# A nanobody against ribosomal protein L14e

The target was L14e, a protein of the large (50S) ribosomal subunit. The binder was a nanobody (VHH) of 118 residues.

Target sequence: MILEKGRVCIVRRGRDFGKVCLILEAPKQKDFEIFVEGPKLKKCKKNVSHLWPLDLVVGSVKDIDKKVKI

Starting nanobody: QVQLVEYGGGSVQAGGYLRLSCVASGSTSGLNYMGWYRQAPGKERELVASIILGRIILYADSVKGRFTISRDNAKNTVYLQMNSLKPEDTAVYYCAAGDIRRDPPKYWGQGTQVTVSS

The two are predicted to dock like this:
Amino acid sequence: MILEKGRVCIVRRGRDFGKVCLILEAPKQKDFEIFVEGPKLKKCKKNVSHLWPLDLVVGSVKDIDKKVKI
Amino acid sequence: QVQLVEYGGGSVQAGGYLRLSCVASGSTSGLNYMGWYRQAPGKERELVASIILGRIILYADSVKGRFTISRDNAKNTVYLQMNSLKPEDTAVYYCAAGDIRRDPPKYWGQGTQVTVSS
Repeated sequence: MILEKGRVCIVRRGRDFGKVCLILEAPKQKDFEIFVEGPKLKKCKKNVSHLWPLDLVVGSVKDIDKKVKI
Repeated sequence: QVQLVEYGGGSVQAGGYLRLSCVASGSTSGLNYMGWYRQAPGKERELVASIILGRIILYADSVKGRFTISRDNAKNTVYLQMNSLKPEDTAVYYCAAGDIRRDPPKYWGQGTQVTVSS
């Protein structure tokens, strides 16, 4: 899966484990953290290795519920 | 160690239905990802449907509205109800499972053939 703007992910580690989010901006070269936001996750940085990317790209956080049953 | 066994494949005419099941056995308590993949001859294996953490459900666009994934946690069984089948759904269907904290999916079944004739 390509890590890109709008990529829907699940947080796979830490206190936010299991929360659904999307990537707000594609990671820059050598960046290990990226901004994400989700229906139950305020905008924050996450380590890219703590994200499980799904086979789904959406335009906004509100579109997540239209495509993924949470 | 986990073993996955698929049941319910077979041949059906277009417009028909099938229900696949996948029974997990062994050390299943850590499994929080289960899904169905399929591979047609000469094509790459593709995700059909997944259920994650018992609640997060994603379908491939090609099957949305026709297929339904569900899980019976007490039986460690995941199902795929396939309605309105099309010849394009002809493939070997694989059950997969794992733990999203690691490298899911880790475990795979041997597959079951689904053939849809026009």

The site combined exposed hydrophobic residues with basic ones. The nanobody's CDR2 loop lay against target Ile10, Gly18, Val20, Leu56 and Lys69, its CDR3 loop met target Arg12 and Trp52, and both reached target Phe17. Residues are numbered sequentially along each chain, not by an antibody scheme, and all substitutions are in the nanobody.

Every structure and outcome here was computed, and none was measured in a laboratory. Each mutant was made from the best design so far and compared with it.

## The CDR loops around target Phe17 and Lys69

The first mutant was Asn32Arg + Ile57Leu + Leu58Ile. Asn32, in CDR1, had no steady contact with the target. In CDR2, Ile57 made a backbone-to-backbone hydrogen bond with target Lys69 and rested against that residue, while Leu58 touched target Leu56. The mutant was predicted to bind far more weakly and was dropped. It could not be placed reliably on the target. Exchanging leucine and isoleucine keeps the volume but moves the branch point, which may have spoiled the fit, although the added arginine could also have been responsible.

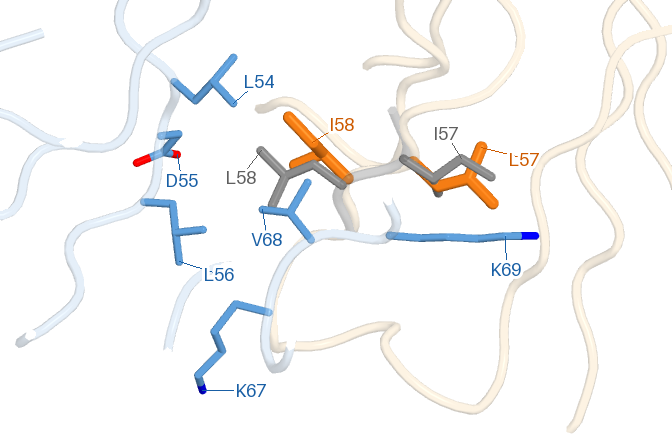
Ile57Leu and Leu58Ile near target Leu56, Val68 and Lys69, overlaid on the starting pose, with old side chains gray, new ones orange and target residues blue. Throughout, dashed lines are the polar contacts of just the one model drawn; only those that persist from model to model count as bonds in the text.

Arg101Phe changed a CDR3 residue that lay against target Phe17. It was expected to hurt binding severely and was not kept. No dependable binding arrangement emerged. Pairing two aromatic rings can look attractive, but a rigid phenyl group may have been a poor replacement for a flexible, charged chain that can lie along a ring with its tip in water.

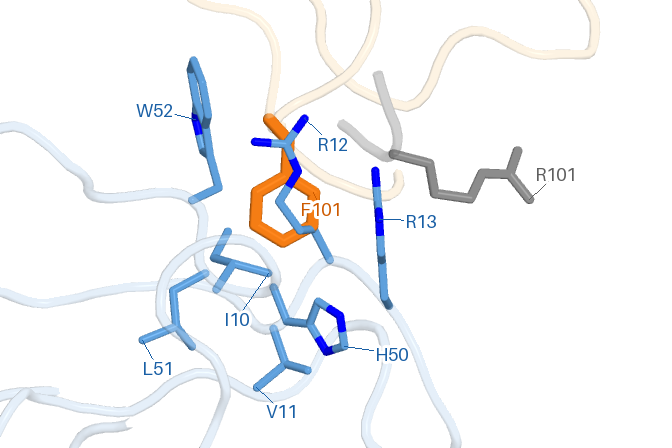
Arg101Phe overlaid on the starting pose, with target Arg12, Arg13 and Trp52.

Leu53Ile + Arg55Tyr + Ile100Val involved both loops. In CDR2, Leu53 touched target Phe17 and Gly18, and Arg55 hydrogen-bonded to the backbone of that glycine. In CDR3, Ile100 contacted target Phe17 and bonded through its backbone to target Arg12. The combination was predicted to impair binding greatly and was set aside. Its position on the target was uncertain. Reshaping two neighbours of Phe17 at once may have loosened the packing, but the three effects could not be separated.

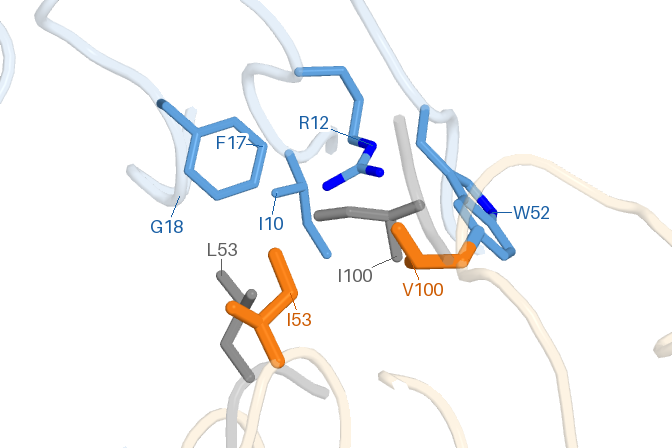
Leu53Ile and Ile100Val beside target Arg12, Phe17 and Gly18.

Ile52Leu altered the CDR2 residue that sat against target Ile10. Much weaker binding was predicted, so isoleucine stayed. The mutant had no trustworthy pose. Since the two side chains are isomers, this position probably depended on shape as well as hydrophobicity: isoleucine branches right beside the backbone, and leucine one carbon further out.

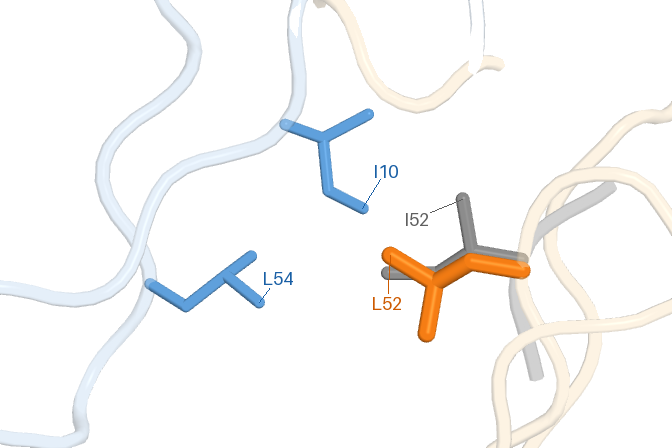
Ile52Leu next to target Ile10 and Leu54.

Arg101Lys + Arg102Ser + Pro104Leu lay entirely in CDR3. Arg101 touched target Phe17, the backbone of Arg102 bonded to target Arg12, and Pro104 rested on target Trp52. This mutant was predicted to bind more weakly and was not carried forward. Lys101 still reached Phe17 and made a backbone hydrogen bond to Arg12. Ser102 kept its own bond to Arg12, as a backbone interaction can when the side chain changes. Leu104 had no steady contact. Losing the Trp52 contact or either guanidinium group might have contributed.

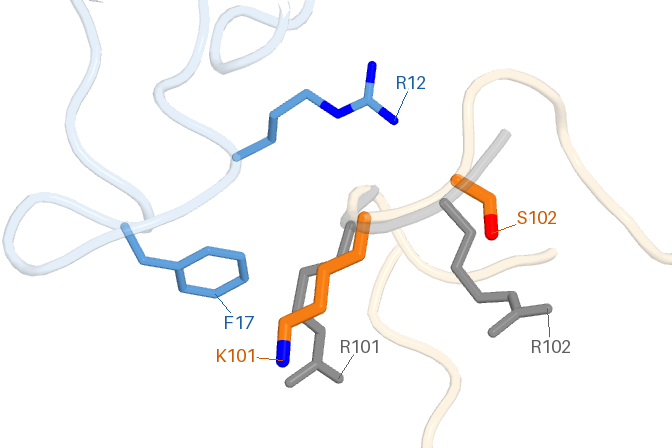
Arg101Lys and Arg102Ser with target Arg12 and Phe17.

## CDR2 and the strands bearing target Ile10, Gly18 and Val20

Ile56Thr replaced a CDR2 side chain that contacted both target Ile10 and Val20. The substitution was predicted to impair binding sharply and was discarded. No reliable complex was obtained. Threonine branches as isoleucine does, but it is shorter and carries a hydroxyl, so it probably covered these two nonpolar residues poorly.

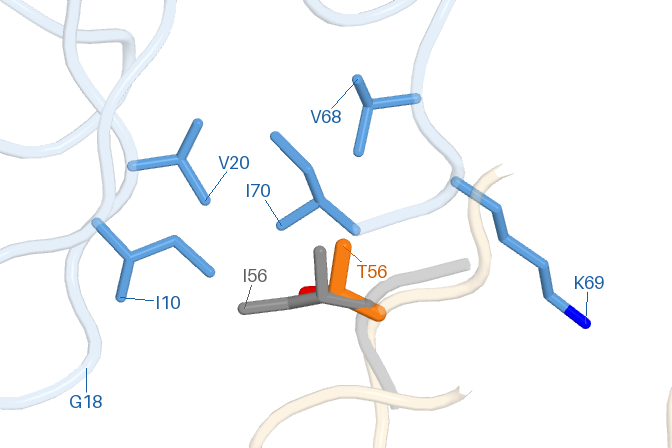
Ile56Thr overlaid on the starting pose, near target Ile10 and Val20.

Arg55Ser shortened the side chain that hydrogen-bonded to the backbone of target Gly18. Predicted binding was essentially unchanged, and the starting sequence remained the best design so far. Ser55 only grazed target Lys69 and Ile70, and the contact between nanobody Pro104 and target Trp52 also disappeared. Neither that contact nor the arginine's hydrogen bond seemed to be essential.

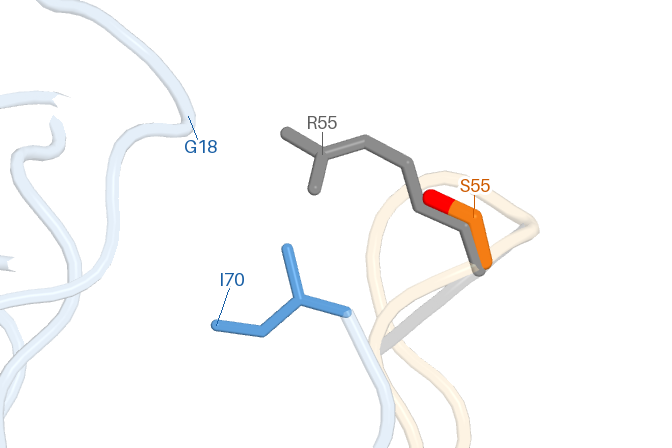
Arg55Ser beside target Gly18 and Ile70.

Ile52Gly removed the side chain that met target Ile10. It was expected to hurt binding badly, and it was not adopted. The nanobody's placement became uncertain. Glycine would leave a gap and make the loop more flexible. Together with the leucine result, this suggested that position 52 needed both the bulk and the shape of isoleucine.

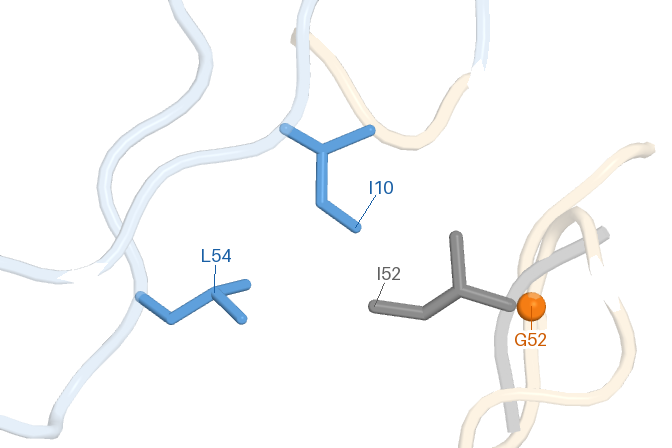
Ile52Gly with target Ile10 and Leu54.

## Hydrophobic contacts across CDR2 and CDR3

Ile57Glu + Leu58Tyr + Pro104Glu changed the residues lying against target Lys69, Leu56 and Trp52, respectively. Ile57 also shared a backbone hydrogen bond with Lys69. The mutant was predicted to bind much more weakly and was dropped. With no credible pose, there was no evidence that either glutamate had found a basic partner. The new charges may have disrupted nonpolar packing, or tyrosine may have been too large for position 58.

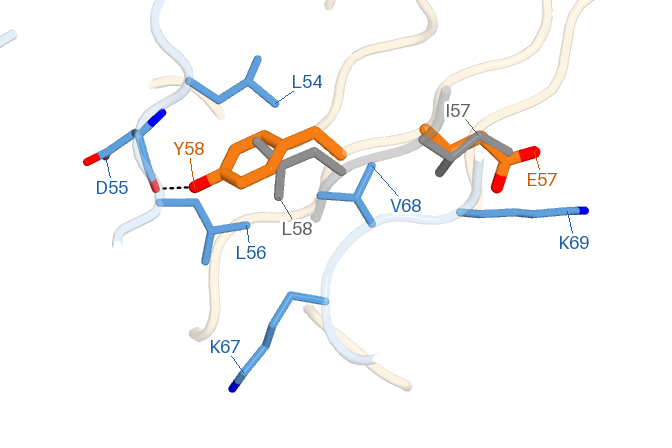
Ile57Glu and Leu58Tyr near target Leu56, Val68 and Lys69.

In Leu53Asn + Ile100Met + Pro105Arg, Leu53 had touched target Phe17 and Gly18, and Ile100 had touched Phe17 while bonding through its backbone to target Arg12. Pro105, in CDR3, had no steady contact. A large loss of binding was predicted, and none of the three was retained. The complex could not be modelled with confidence. A polar amide and a flexible methionine may have enclosed Phe17 less well, though removing the proline could also have altered the loop.

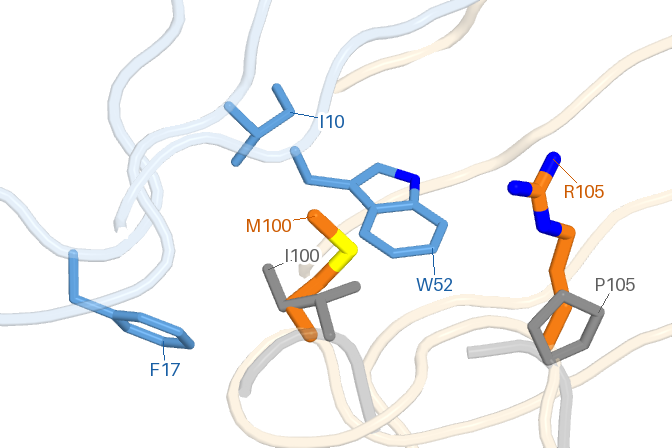
Ile100Met and Pro105Arg with target Ile10, Phe17 and Trp52.

Leu53Ile, on its own, changed the side chain lying over target Phe17 and Gly18. It was predicted to impair binding heavily, so leucine stayed. Again the pose was unreliable. Glycine leaves a shallow surface that leucine's forked tip may have fitted better than isoleucine did. This substitution could have been enough to account for the earlier triple mutant containing it.

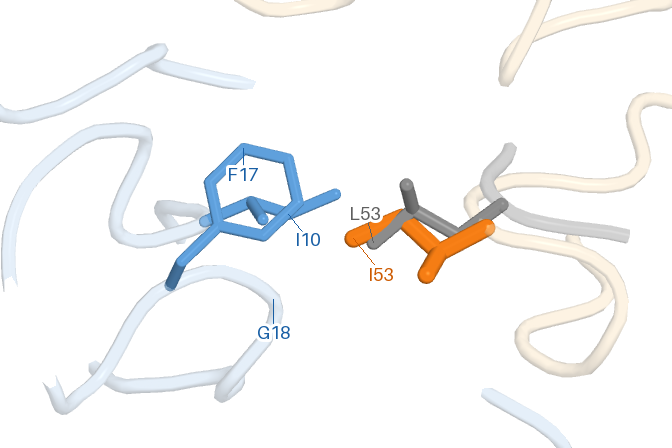
Leu53Ile beside target Ile10, Phe17 and Gly18.

Ile56Val + Ile57Leu + Ile100His replaced three isoleucines. Ile56 contacted target Ile10 and Val20, while Ile57 and Ile100 lay against target Lys69 and Phe17 and made backbone bonds to Lys69 and Arg12, respectively. The set was expected to hurt binding considerably and was not kept. It gave no convincing placement. Valine, like threonine, may have been too short at position 56, but the other substitutions were equally possible causes.

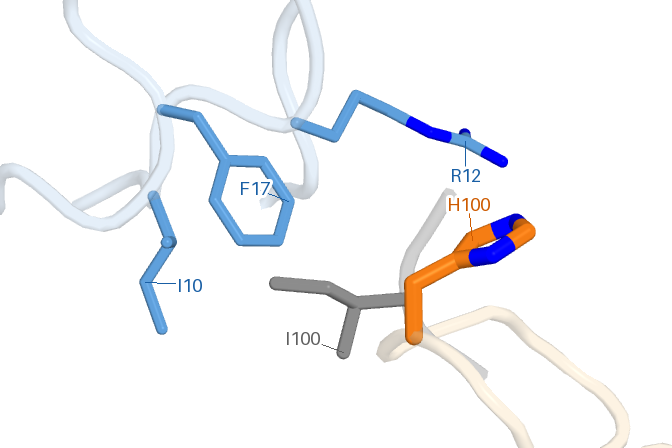
Ile100His overlaid on the starting pose, with target Ile10, Arg12 and Phe17.

## The surface around target Trp52, Leu54 and Leu56

Leu58Val shortened the CDR2 residue that touched target Leu56. The mutant was predicted to bind more tightly and became the best design so far. Val58 contacted target Leu54 instead, and nanobody Pro104 no longer rested on target Trp52. Valine is compact and favours extended backbones, so it may have let this stretch of CDR2 settle more comfortably. Its size might explain the contrast with isoleucine and tyrosine, but those had been tried only alongside other substitutions.

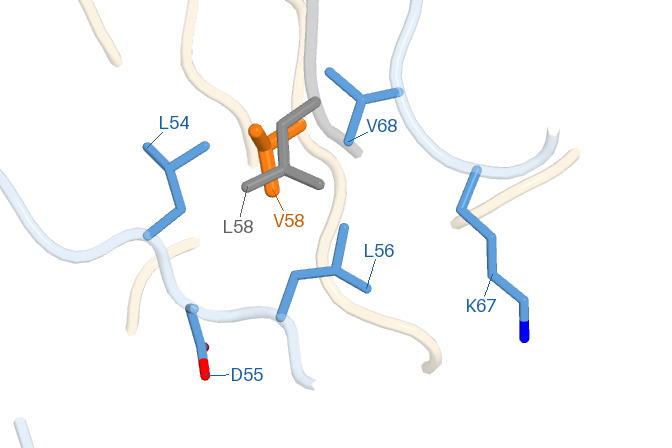
Leu58Val among target Leu54, Leu56 and Val68.

Gly98Ala, made on the Val58 design, added a methyl group at a CDR3 position with no steady target contact. It was predicted to improve binding and was carried forward. Ala98 packed against target Trp52. The methyl probably filled a small space beside the indole ring, and replacing glycine may also have steadied the loop.

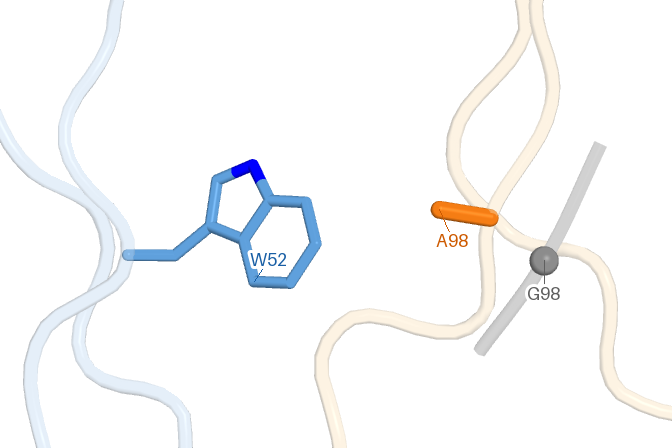
Gly98Ala next to target Trp52.

## Position 55 and the far end of CDR3

Arg55Glu, on the design carrying Val58 and Ala98, reversed the charge of the residue that bonded to the backbone of target Gly18. Binding was predicted to be far weaker, and the substitution was dropped. Glu55 barely reached target Lys69 and Ile70. Elsewhere, framework Leu47 lost contact with target Asp55, and CDR3 Asp103 lost a salt bridge to target Arg12. Serine had given up the same Gly18 bond without a predicted cost, so the negative charge was the likelier problem. The local contacts did not explain why, particularly with a lysine nearby.

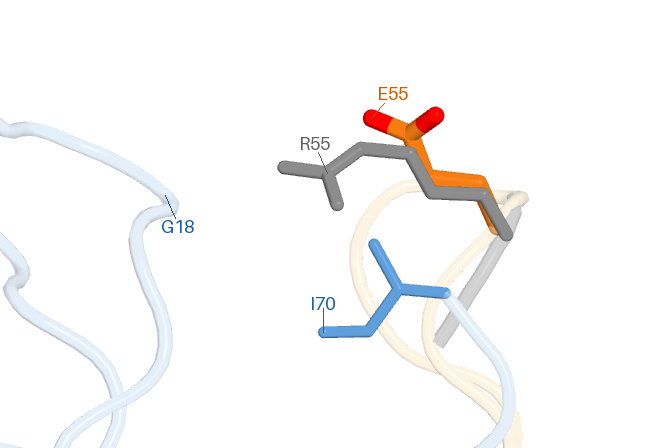
Arg55Glu beside target Gly18 and Ile70.

Arg55Asn + Pro104Thr + Pro105Gly was also made on the design with Val58 and Ala98. Arg55 bonded to the backbone of target Gly18, and neither proline had a steady contact at this stage. The combination was expected to help binding, and all three substitutions were kept. Asn55 only brushed target Lys69 and Ile70, and Thr104 and Gly105 made no steady contacts, but framework Tyr37 now packed against target Asp55. Removing the prolines may have let CDR3 relax and the framework approach. No substitution could be credited individually.

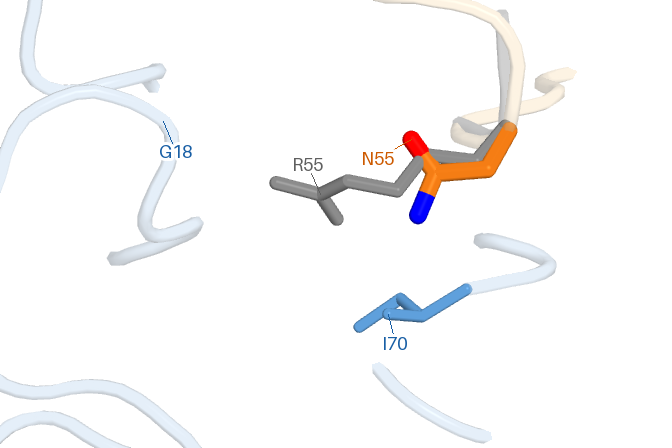
Arg55Asn with target Gly18 and Ile70.

## The resulting interface

The best design overall carried Arg55Asn + Leu58Val + Gly98Ala + Pro104Thr + Pro105Gly. It was predicted to bind far more tightly than the starting nanobody, with a confidently modelled interface.

Final nanobody: QVQLVEYGGGSVQAGGYLRLSCVASGSTSGLNYMGWYRQAPGKERELVASIILGNIIVYADSVKGRFTISRDNAKNTVYLQMNSLKPEDTAVYYCAAADIRRDTGKYWGQGTQVTVSS

In this complex, Val58 lay against target Val68, and Ile52 reached both target Ile10 and Leu54. Ala98, Ile100 and Lys106 gathered around target Trp52. The backbone of Arg101 bonded to target Arg13, and Asp103 formed its salt bridge with target Arg12. The framework also took part: Tyr37 hydrogen-bonded to target Asp55, which Leu47 also touched, Asp61 paired with target Lys67, and Lys64 bonded to the backbone of target Lys66.

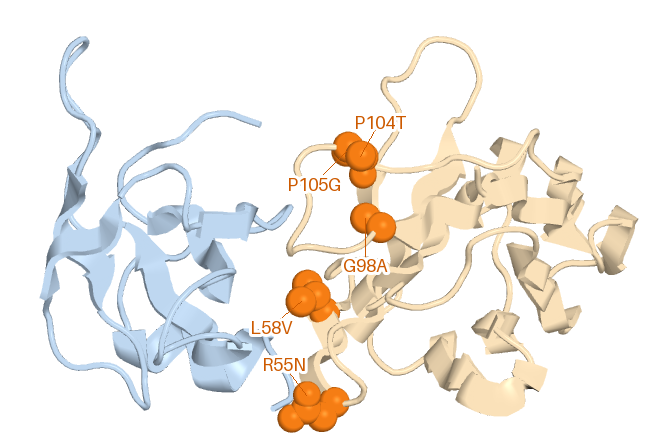
The whole final complex, with the target pale blue, the nanobody pale orange and the side chains that differ from the start shown as orange spheres.

## What the predictions favor

The predictions favored a closely fitted hydrophobic CDR2, with Ile52 and Ile56 covering target Ile10 and Val20, and Leu53 over target Phe17 and Gly18. In CDR3 they favored arginine over phenylalanine at position 101, beside target Phe17. Ile57 and Ile100 supplied both packing and backbone hydrogen bonds, to target Lys69 and Arg12. Every mutant that changed them fared poorly, although neither was changed alone.

Small nonpolar side chains were preferred at two places: valine at 58, near target Leu54 and Val68, and alanine at 98, against target Trp52. Position 55 accepted a small, neutral polar residue, and the prolines at 104 and 105 could be replaced as part of the mutant carrying Asn55.

The changes predicted to be best avoided were glutamate at 55, phenylalanine at 101, glycine at 52, threonine at 56, and even the mild-looking exchange of leucine and isoleucine at 52 or 53.